Researcher: The target is the ribonuclease P protein component from a Flavobacteriaceae bacterium: MIALHKLKKKSSFDNLFKLGKRFNNDHFSVITLKNNDGNSFYYAVIVSKKNIPLAVNRNKIKRRMRQAVIELYSKFDVSHSSNLFIYNSKETLEFKEIQKKISLLFKKL

The starting nanobody, numbered sequentially, is: QVQLVESGGGLVRPGGSLRLSCAASGSISSFYAMGWYRQAPGKQRELVARIFKDGSTGYADSVKGRFTISRDNAKNAVYLQMNSLKPEDTAVYYCNAIKLDDDLDEYWGQGTQVTVSS

Predicted starting complex, target first:
């Protein structure tokens, strides 16, 4: 099973936005970039401030997204990659819906 | 709140050129990146070109050598020069802008249609 790590380096975010492929569904996007010499599935979660203006709600959504990624990455045959999961909804979705929508993005990875 | 308005789309024959413009309602100098995506019917929205705050750029392989992204901070605008257009370039083209700090703000225009056809 590929190791799971949080994406932290600025250069990794720059490369995602420069070179990454994007997949979308109703409420979520993922930007993904395969690693040539990586050994892990790197991830970050980000929430739109425009859509979710209160920080307490953004933090709640981020927590739910991280938990969904942690549970789902082991259920799919994922590549060594960097992955940015983006919340694009004005609704504060419950965990079950977040997990469902993120699982649809994993099918595209 | 930033609004993005695309213009310059239209119908063009293969081998032709178009220049897309994206006007922003506010200063673009603080954006992490701006760029162009496109979406053909039944396909995922794909990155075409991106320009970063430091002026560096990136292009999809399918458009390298044919398309050029540029920005004008004084006019708060981003441009996509599209040369040697092919039928597979037919899509709705969307301007995109990103503010990135601890959180993300992503802005999209409403899109402009580009059709490359005989």
């Amino acid at each position: 099973m590929i190791a799971l790590h949080k994406l932290k380096k600025k250069s990794s975010f720059d490369n995602l936005f420069k070179l990454g492929k994007r997949f979308n569904n109703d409420h979520f996007s993922v930007i993904t970039l395969k690693n040539n010499d990586g050994n892990s599935f790197y991830y970050a979660v980000i929430v739109s401030k425009k859509n979710i203006p209160l920080a307490v709600n953004r933090n709640k959504i981020k927590r739910r997204m991280r938990q969904a990624v942690i549970e789902l990455y082991s259920k799919f045959d994922v590549s060594h990659s960097s992955n940015l999961f983006i919340y694009n909804s004005k609704e504060t979705l419950e965990f079950k819906e977040i997990q469902k929508k993120i699982s649809l993005l994993f099918k595209k990875l | 709140q930033v609004q993005l308005v695309e213009s310059g789309g239209g119908l063009v024959r293969p081998g032709g050129s178009l220049r897309l413009s994206c006007a922003a309602s506010g200063s673009i100098s603080s954006f992490y990146a701006m760029g162009w995506y496109r979406q053909a019917p039944g396909k995922q929205r794909e990155l075409v070109a991106r320009i970063f705050k430091d002026g560096s750029t990136g292009y999809a392989d399918s458009v390298k050598g044919r398309f050029t992204i540029s920005r004008d901070n004084a006019k708060n605008a981003v441009y996509l020069q599209m040369n040697s257009l092919k039928p597979e370039d037919t899509a709705v083209y969307y301007c995109n802008a990103i503010k990135l700090d601890d959180d993300l703000d992503e802005y999209w225009g409403q899109g402009t249609q580009v059709t490359v056809s005989s």

Modeller: All structures and outcomes here are predicted, not measured, and real binding may differ.

Researcher: The first trial is D103W. In CDR3, Asp103 rests against target Lys49 and forms salt bridges with Arg58 and Lys62. Is the variant worth pursuing?

Modeller: Yes, it is predicted to bind better and becomes the parent sequence. Trp103 lies against those three residues and target Val47. Binder Asp105 gains a hydrogen bond to target Ser48, while binder Asp101 and Leu104 lose bonds to target Lys49. Broader packing may outweigh the lost salt bridges.

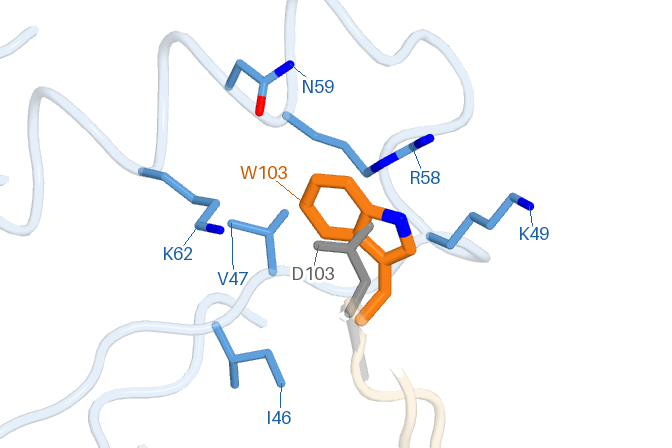
D103W, with the old side chain gray, the new orange, and target residues including Val47, Lys49, Arg58 and Lys62 blue. In every panel, a dashed line is a polar contact in that particular model; the text follows the consensus of the predictions, so the two can differ.

Researcher: Tyr32 in CDR1 touches target Phe17 and hydrogen-bonds to the side chain and backbone of target Asp14. How would Y32H affect engagement?

Modeller: Predicted engagement weakens greatly, and no reliable pose emerges. Histidine may be too short to reproduce those bonds.

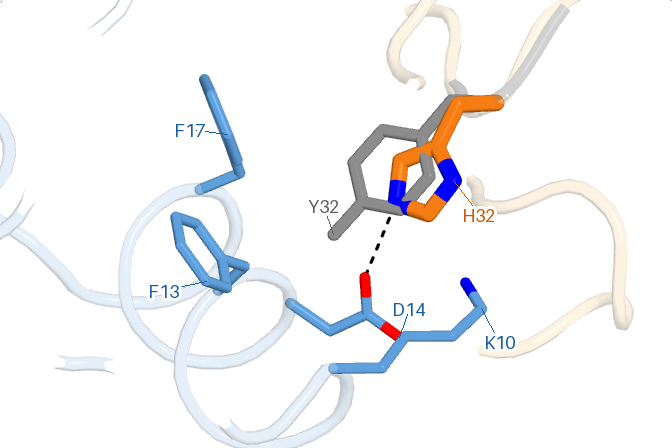
Y32H beside target Lys10, Phe13, Asp14 and Phe17.

Researcher: Y32N with L100I alters that tyrosine and CDR3's Leu100, which grazes target Phe17 and Ile46. Does the pair reduce affinity?

Modeller: Yes, expected affinity drops sharply, and the binder's placement is uncertain. Losing tyrosine is a plausible cause, though neither change is isolated.

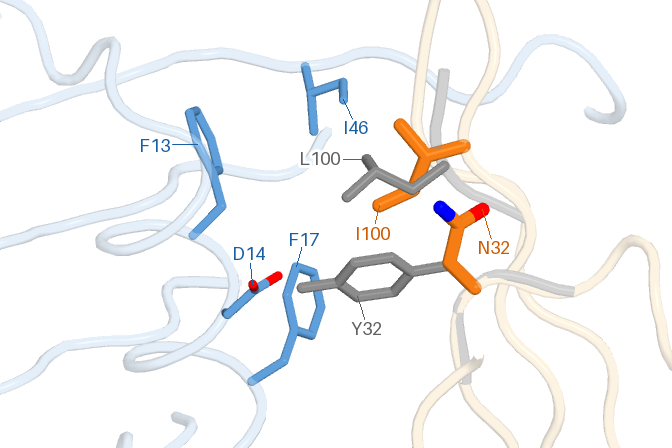
Y32N and L100I laid onto the parent's pose, near target Asp14, Phe17 and Ile46.

Researcher: In CDR3, Asp105 hydrogen-bonds to target Ser48 and the backbone of Lys49 and Lys50, while binder Tyr107 brushes that last lysine. How do D105H and Y107D together alter the interaction?

Modeller: The modelled interaction is greatly diminished, with no dependable structure to inspect. Disrupting the aspartate's bonds could explain it, but Y107D may contribute.

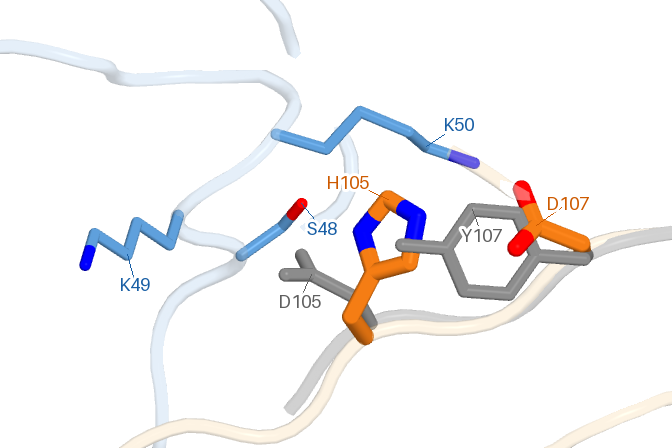
D105H and Y107D laid onto the parent's pose, near target Ser48, Lys49 and Lys50.

Researcher: Is binding gained or reduced with Y32K, replacing the ring that meets target Asp14 and Phe17?

Modeller: Heavily reduced, in the prediction, and the pose is unresolved. Lysine could in principle pair with Asp14, but charge apparently cannot replace a rigid ring bearing a hydroxyl.

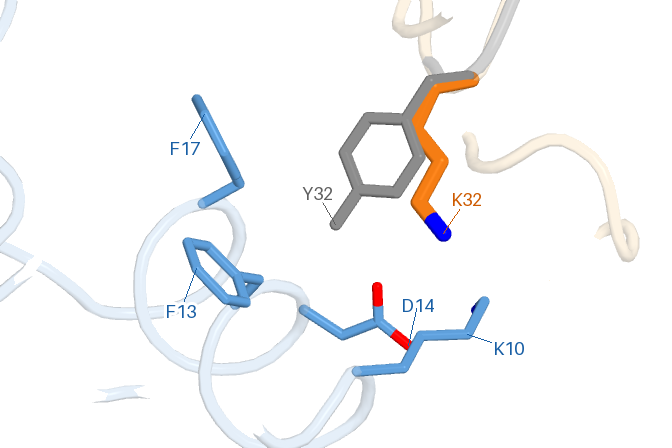
Y32K laid onto the parent's pose, near target Asp14 and Phe17.

Researcher: Binder Leu104 nestles against target Phe17, Ile46 and Ile86, and binder Asp105 holds the target's Ser48 to Lys50 loop. Would L104H with D105S outcompete the parent sequence?

Modeller: No, it is expected to lose badly, with no clear docking arrangement. Histidine probably suits that hydrophobic patch poorly, and serine may hold the loop less well, but their effects can't be separated.

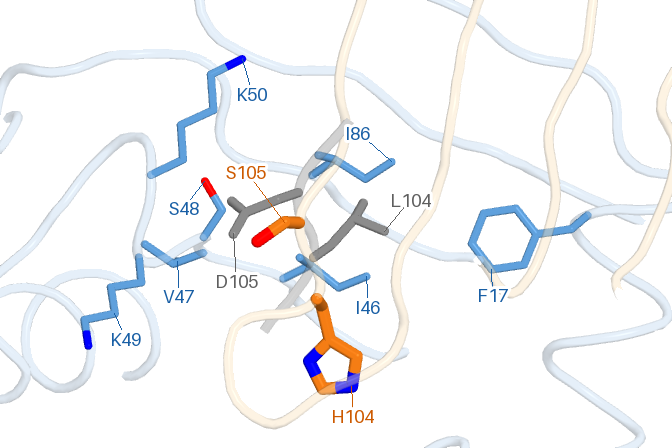
L104H and D105S among target Phe17, Ile46, Ser48, Lys49 and Ile86.

Researcher: Besides touching that patch, Leu104 makes a backbone hydrogen bond with target Val47. Is L104I worth pursuing?

Modeller: Yes, predicted binding is far better, and the change joins the parent sequence. Ile104 keeps those contacts and restores the backbone bond with target Lys49, while binder Trp103 loses touch with target Val47 and Lys62. Isoleucine's branching near the backbone may favor an extended shape suited to pairing with the target's strand.

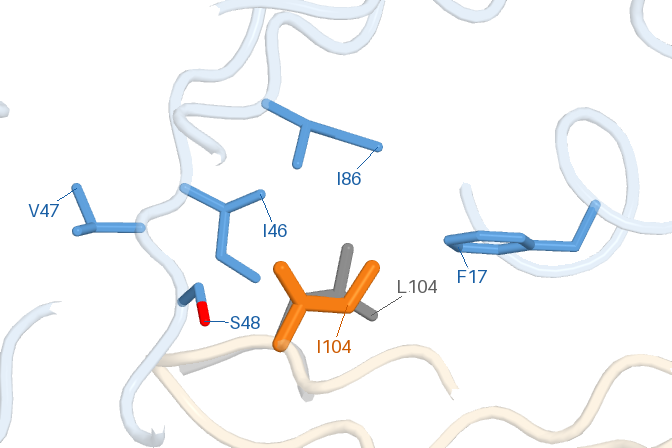
L104I beside target Phe17, Ile46, Val47 and Ile86.

Researcher: Phe52 in CDR2 lies against target Asp14, Phe17 and Lys18, and binder Tyr107 skims target Lys50. How would F52D with Y107Q affect engagement?

Modeller: Computed engagement is much weaker, leaving no trustworthy pose. Aspartate may sacrifice packing and repel target Asp14, although Y107Q could share the blame.

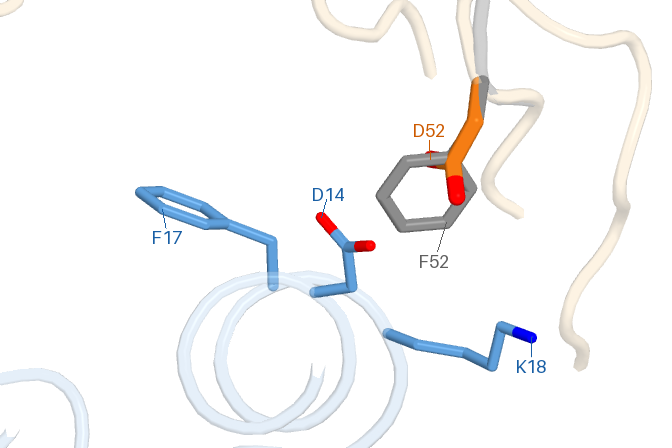
F52D laid onto the parent's pose, near target Asp14, Phe17 and Lys18.

Researcher: Binder Tyr32 bonds to target Asp14, whereas Ser56 in CDR2 has no consistent partner. Does Y32F with S56L reduce affinity?

Modeller: Yes, predicted affinity falls steeply, and the new contacts can't be assigned. The missing tyrosine hydroxyl is a suspect, but this pair doesn't isolate it.

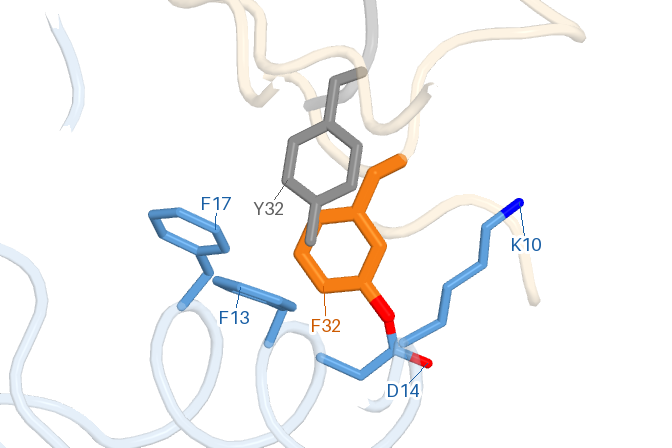
Y32F near target Lys10, Phe13, Asp14 and Phe17.

Researcher: Binder Phe52 touches target Asp14, Phe17 and Lys18, and binder Trp103 touches target Lys49 and Arg58. How do F52L and W103D alter the interaction?

Modeller: The modelled interaction is enhanced, and both enter the parent sequence. Leu52 keeps target Asp14 and Lys18 but loses Phe17, and Asp103 recovers its salt bridges with target Arg58 and Lys62. Binder Arg50 and Ser56 now reach target Lys18. Against that, binder Asp54 approaches the like-charged target Asp14, and the bond to target Ser48 goes. Since tryptophan beats aspartate in the first trial, the gain may come from CDR2, but the background differs and neither change is isolated.

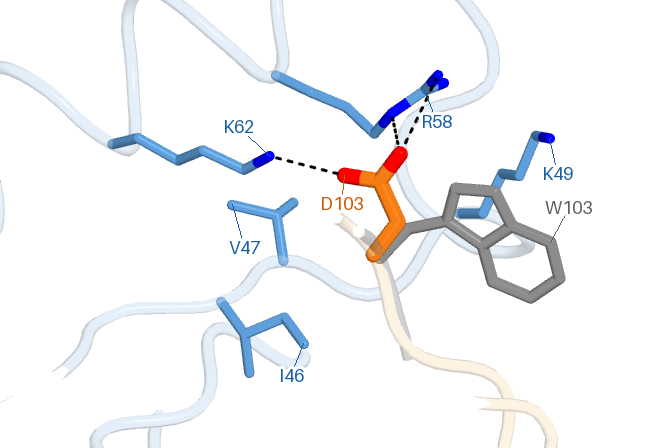
W103D beside target Lys49, Arg58 and Lys62.

Researcher: Binder Leu100 now rests on target Phe17, and Asp103 has those salt bridges. Is binding gained or reduced with L100N and D103V?

Modeller: Reduced, by prediction. Asn100 makes no lasting contact, and Val103 trades the bridges for contact with target Lys49. Binder Ile104 also loses its hold on target Phe17 and Val47. Added framework contacts apparently fail to offset a looser CDR3.

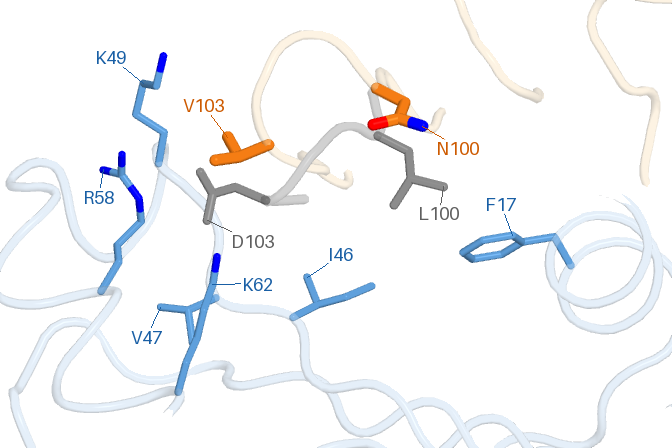
L100N and D103V near target Phe17, Lys49, Arg58 and Lys62.

Researcher: Binder Tyr32 now bonds to the backbone of target Phe13 as well as to Asp14. Would Y32F alone outcompete the parent sequence?

Modeller: No, it is expected to lose by a wide margin. Phe32 retains only the contact with target Phe17. Just the hydroxyl is removed, so its hydrogen bonds appear central.

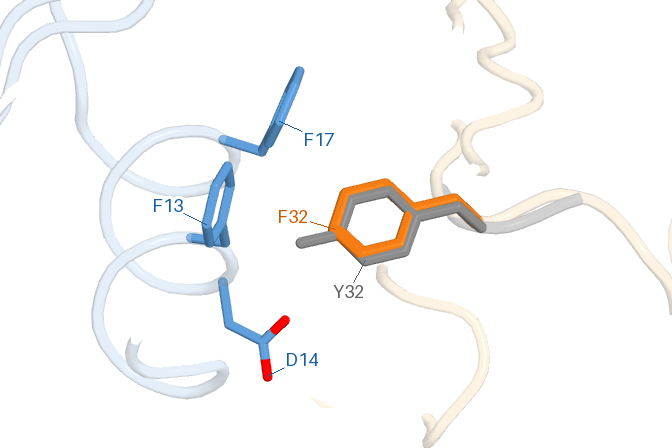
Y32F beside target Phe13, Asp14 and Phe17.

Researcher: Binder Ile104 sits against target Phe17, Ile46 and Ile86. Is I104F worth pursuing?

Modeller: No, it is predicted to bind worse. Phe104 keeps the same partners and both backbone bonds, so the contacts don't explain the decline.

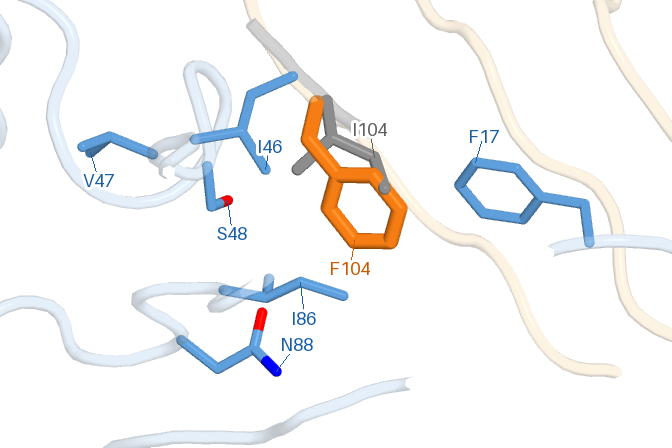
I104F among target Phe17, Ile46, Val47 and Ile86.

Researcher: Binder Ser56 hydrogen-bonds to target Lys18. How would S56Y affect engagement?

Modeller: Modelled engagement weakens severely, without a convincing pose. A bulky ring may not fit where serine makes that bond.

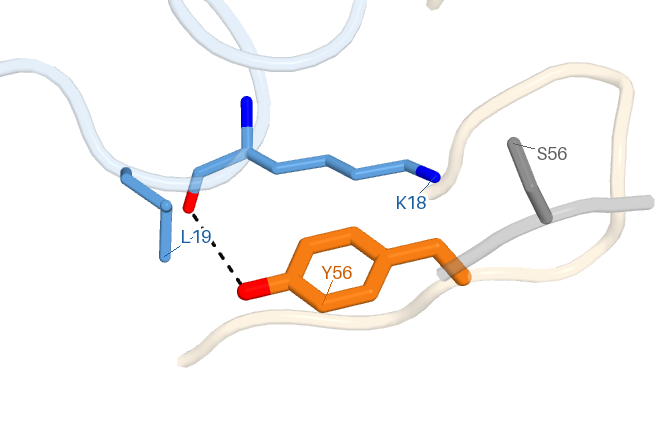
S56Y beside target Lys18 and Leu19.

Researcher: Binder Tyr107 only brushes target Lys50. Does Y107V reduce affinity?

Modeller: No, expected affinity stays about the same, and the parent sequence keeps tyrosine. Val107 has no regular partner, and binder Asp105 loses its packing against target Lys50. Position 107 seems peripheral.

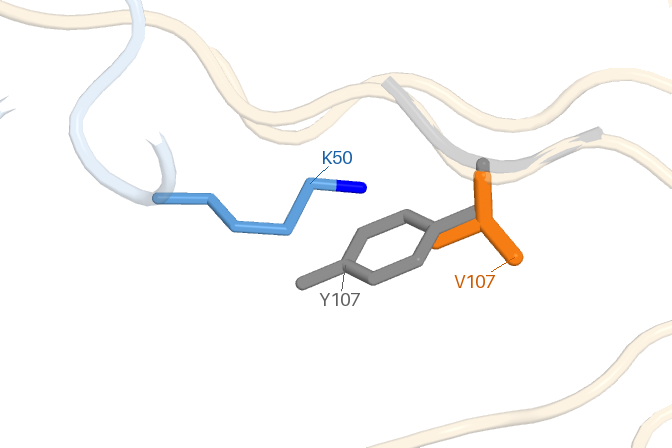
Y107V beside target Lys50.

Researcher: Binder Tyr32 bonds to target Phe13 and Asp14, while Thr57 in CDR2 hardly reaches target Lys18. How do Y32F and T57Q alter the interaction?

Modeller: The predicted interaction is greatly diminished, and the geometry is uncertain. Y32F alone could account for that, and T57Q shows no sign of rescuing it.

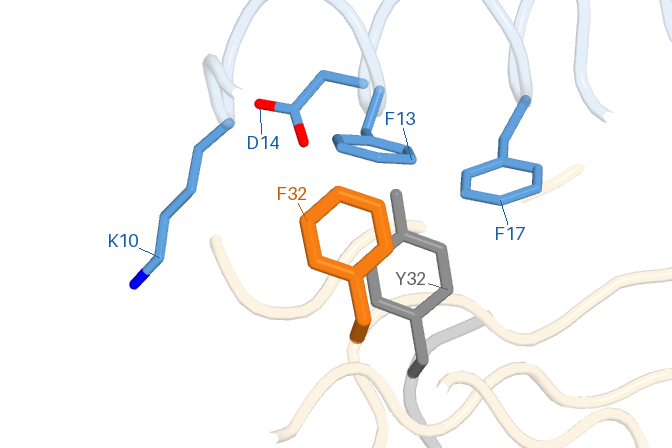
Y32F with target Lys10, Phe13, Asp14 and Phe17.

Researcher: In CDR3, Asp101 grazes target Ile46, and Asp103 pairs with target Arg58 and Lys62. Is binding gained or reduced with D101G and D103F?

Modeller: Gained, in the prediction, so both join the parent sequence. Gly101 still only grazes target Ile46, while Phe103 gives up the salt bridges and leans on target Lys49. Binder Asp105 regains its bond to target Ser48, and binder Ile104 loses its backbone bond to target Lys49. The ring may suit lysine's hydrocarbon stretch, and glycine may ease the loop's turn, but neither earns sole credit.

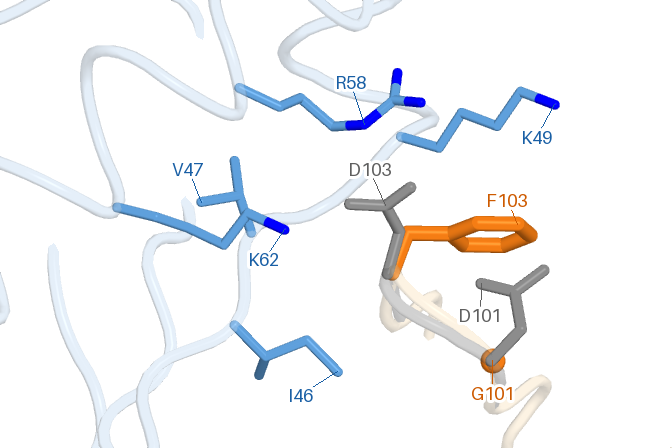
D101G and D103F near target Ile46, Lys49, Arg58 and Lys62.

Researcher: Which design is best overall?

Modeller: The one carrying F52L, D101G, D103F and L104I, which has a confidently modelled interface and far better predicted binding than the start: QVQLVESGGGLVRPGGSLRLSCAASGSISSFYAMGWYRQAPGKQRELVARILKDGSTGYADSVKGRFTISRDNAKNAVYLQMNSLKPEDTAVYYCNAIKLGDFIDEYWGQGTQVTVSS

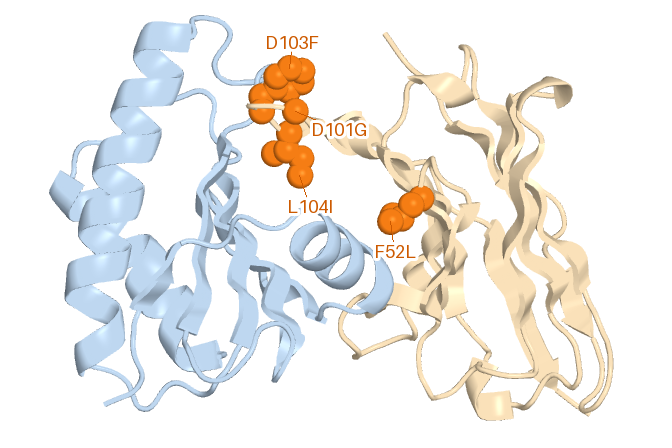
The final complex, with the target pale blue, the binder pale orange and side chains differing from the start as orange spheres.

Researcher: What does this target want from a binder?

Modeller: The predictions favor tyrosine at binder position 32, bonding to target Asp14, and isoleucine at 104, against target Phe17, Ile46 and Ile86. Binder Arg50, Ile98 and Leu100 also surround that phenylalanine. Binder Asp105 holds the target's Ser48 to Lys50 loop, and binder Glu106, never varied, pairs with target Arg22.

More tentatively, they favor a hydrophobic residue at binder position 52 and a small hydrogen-bonding one at 56, both beside target Lys18. Position 103 takes an aromatic ring well, though aspartate is workable, and 107 tolerates valine.

They argue against replacing binder Tyr32, even with phenylalanine, or placing a ring at 56 or 104. Aspartate at 52, asparagine at 100 and replacements for Asp105 also look unfavorable, though that evidence comes only from paired changes.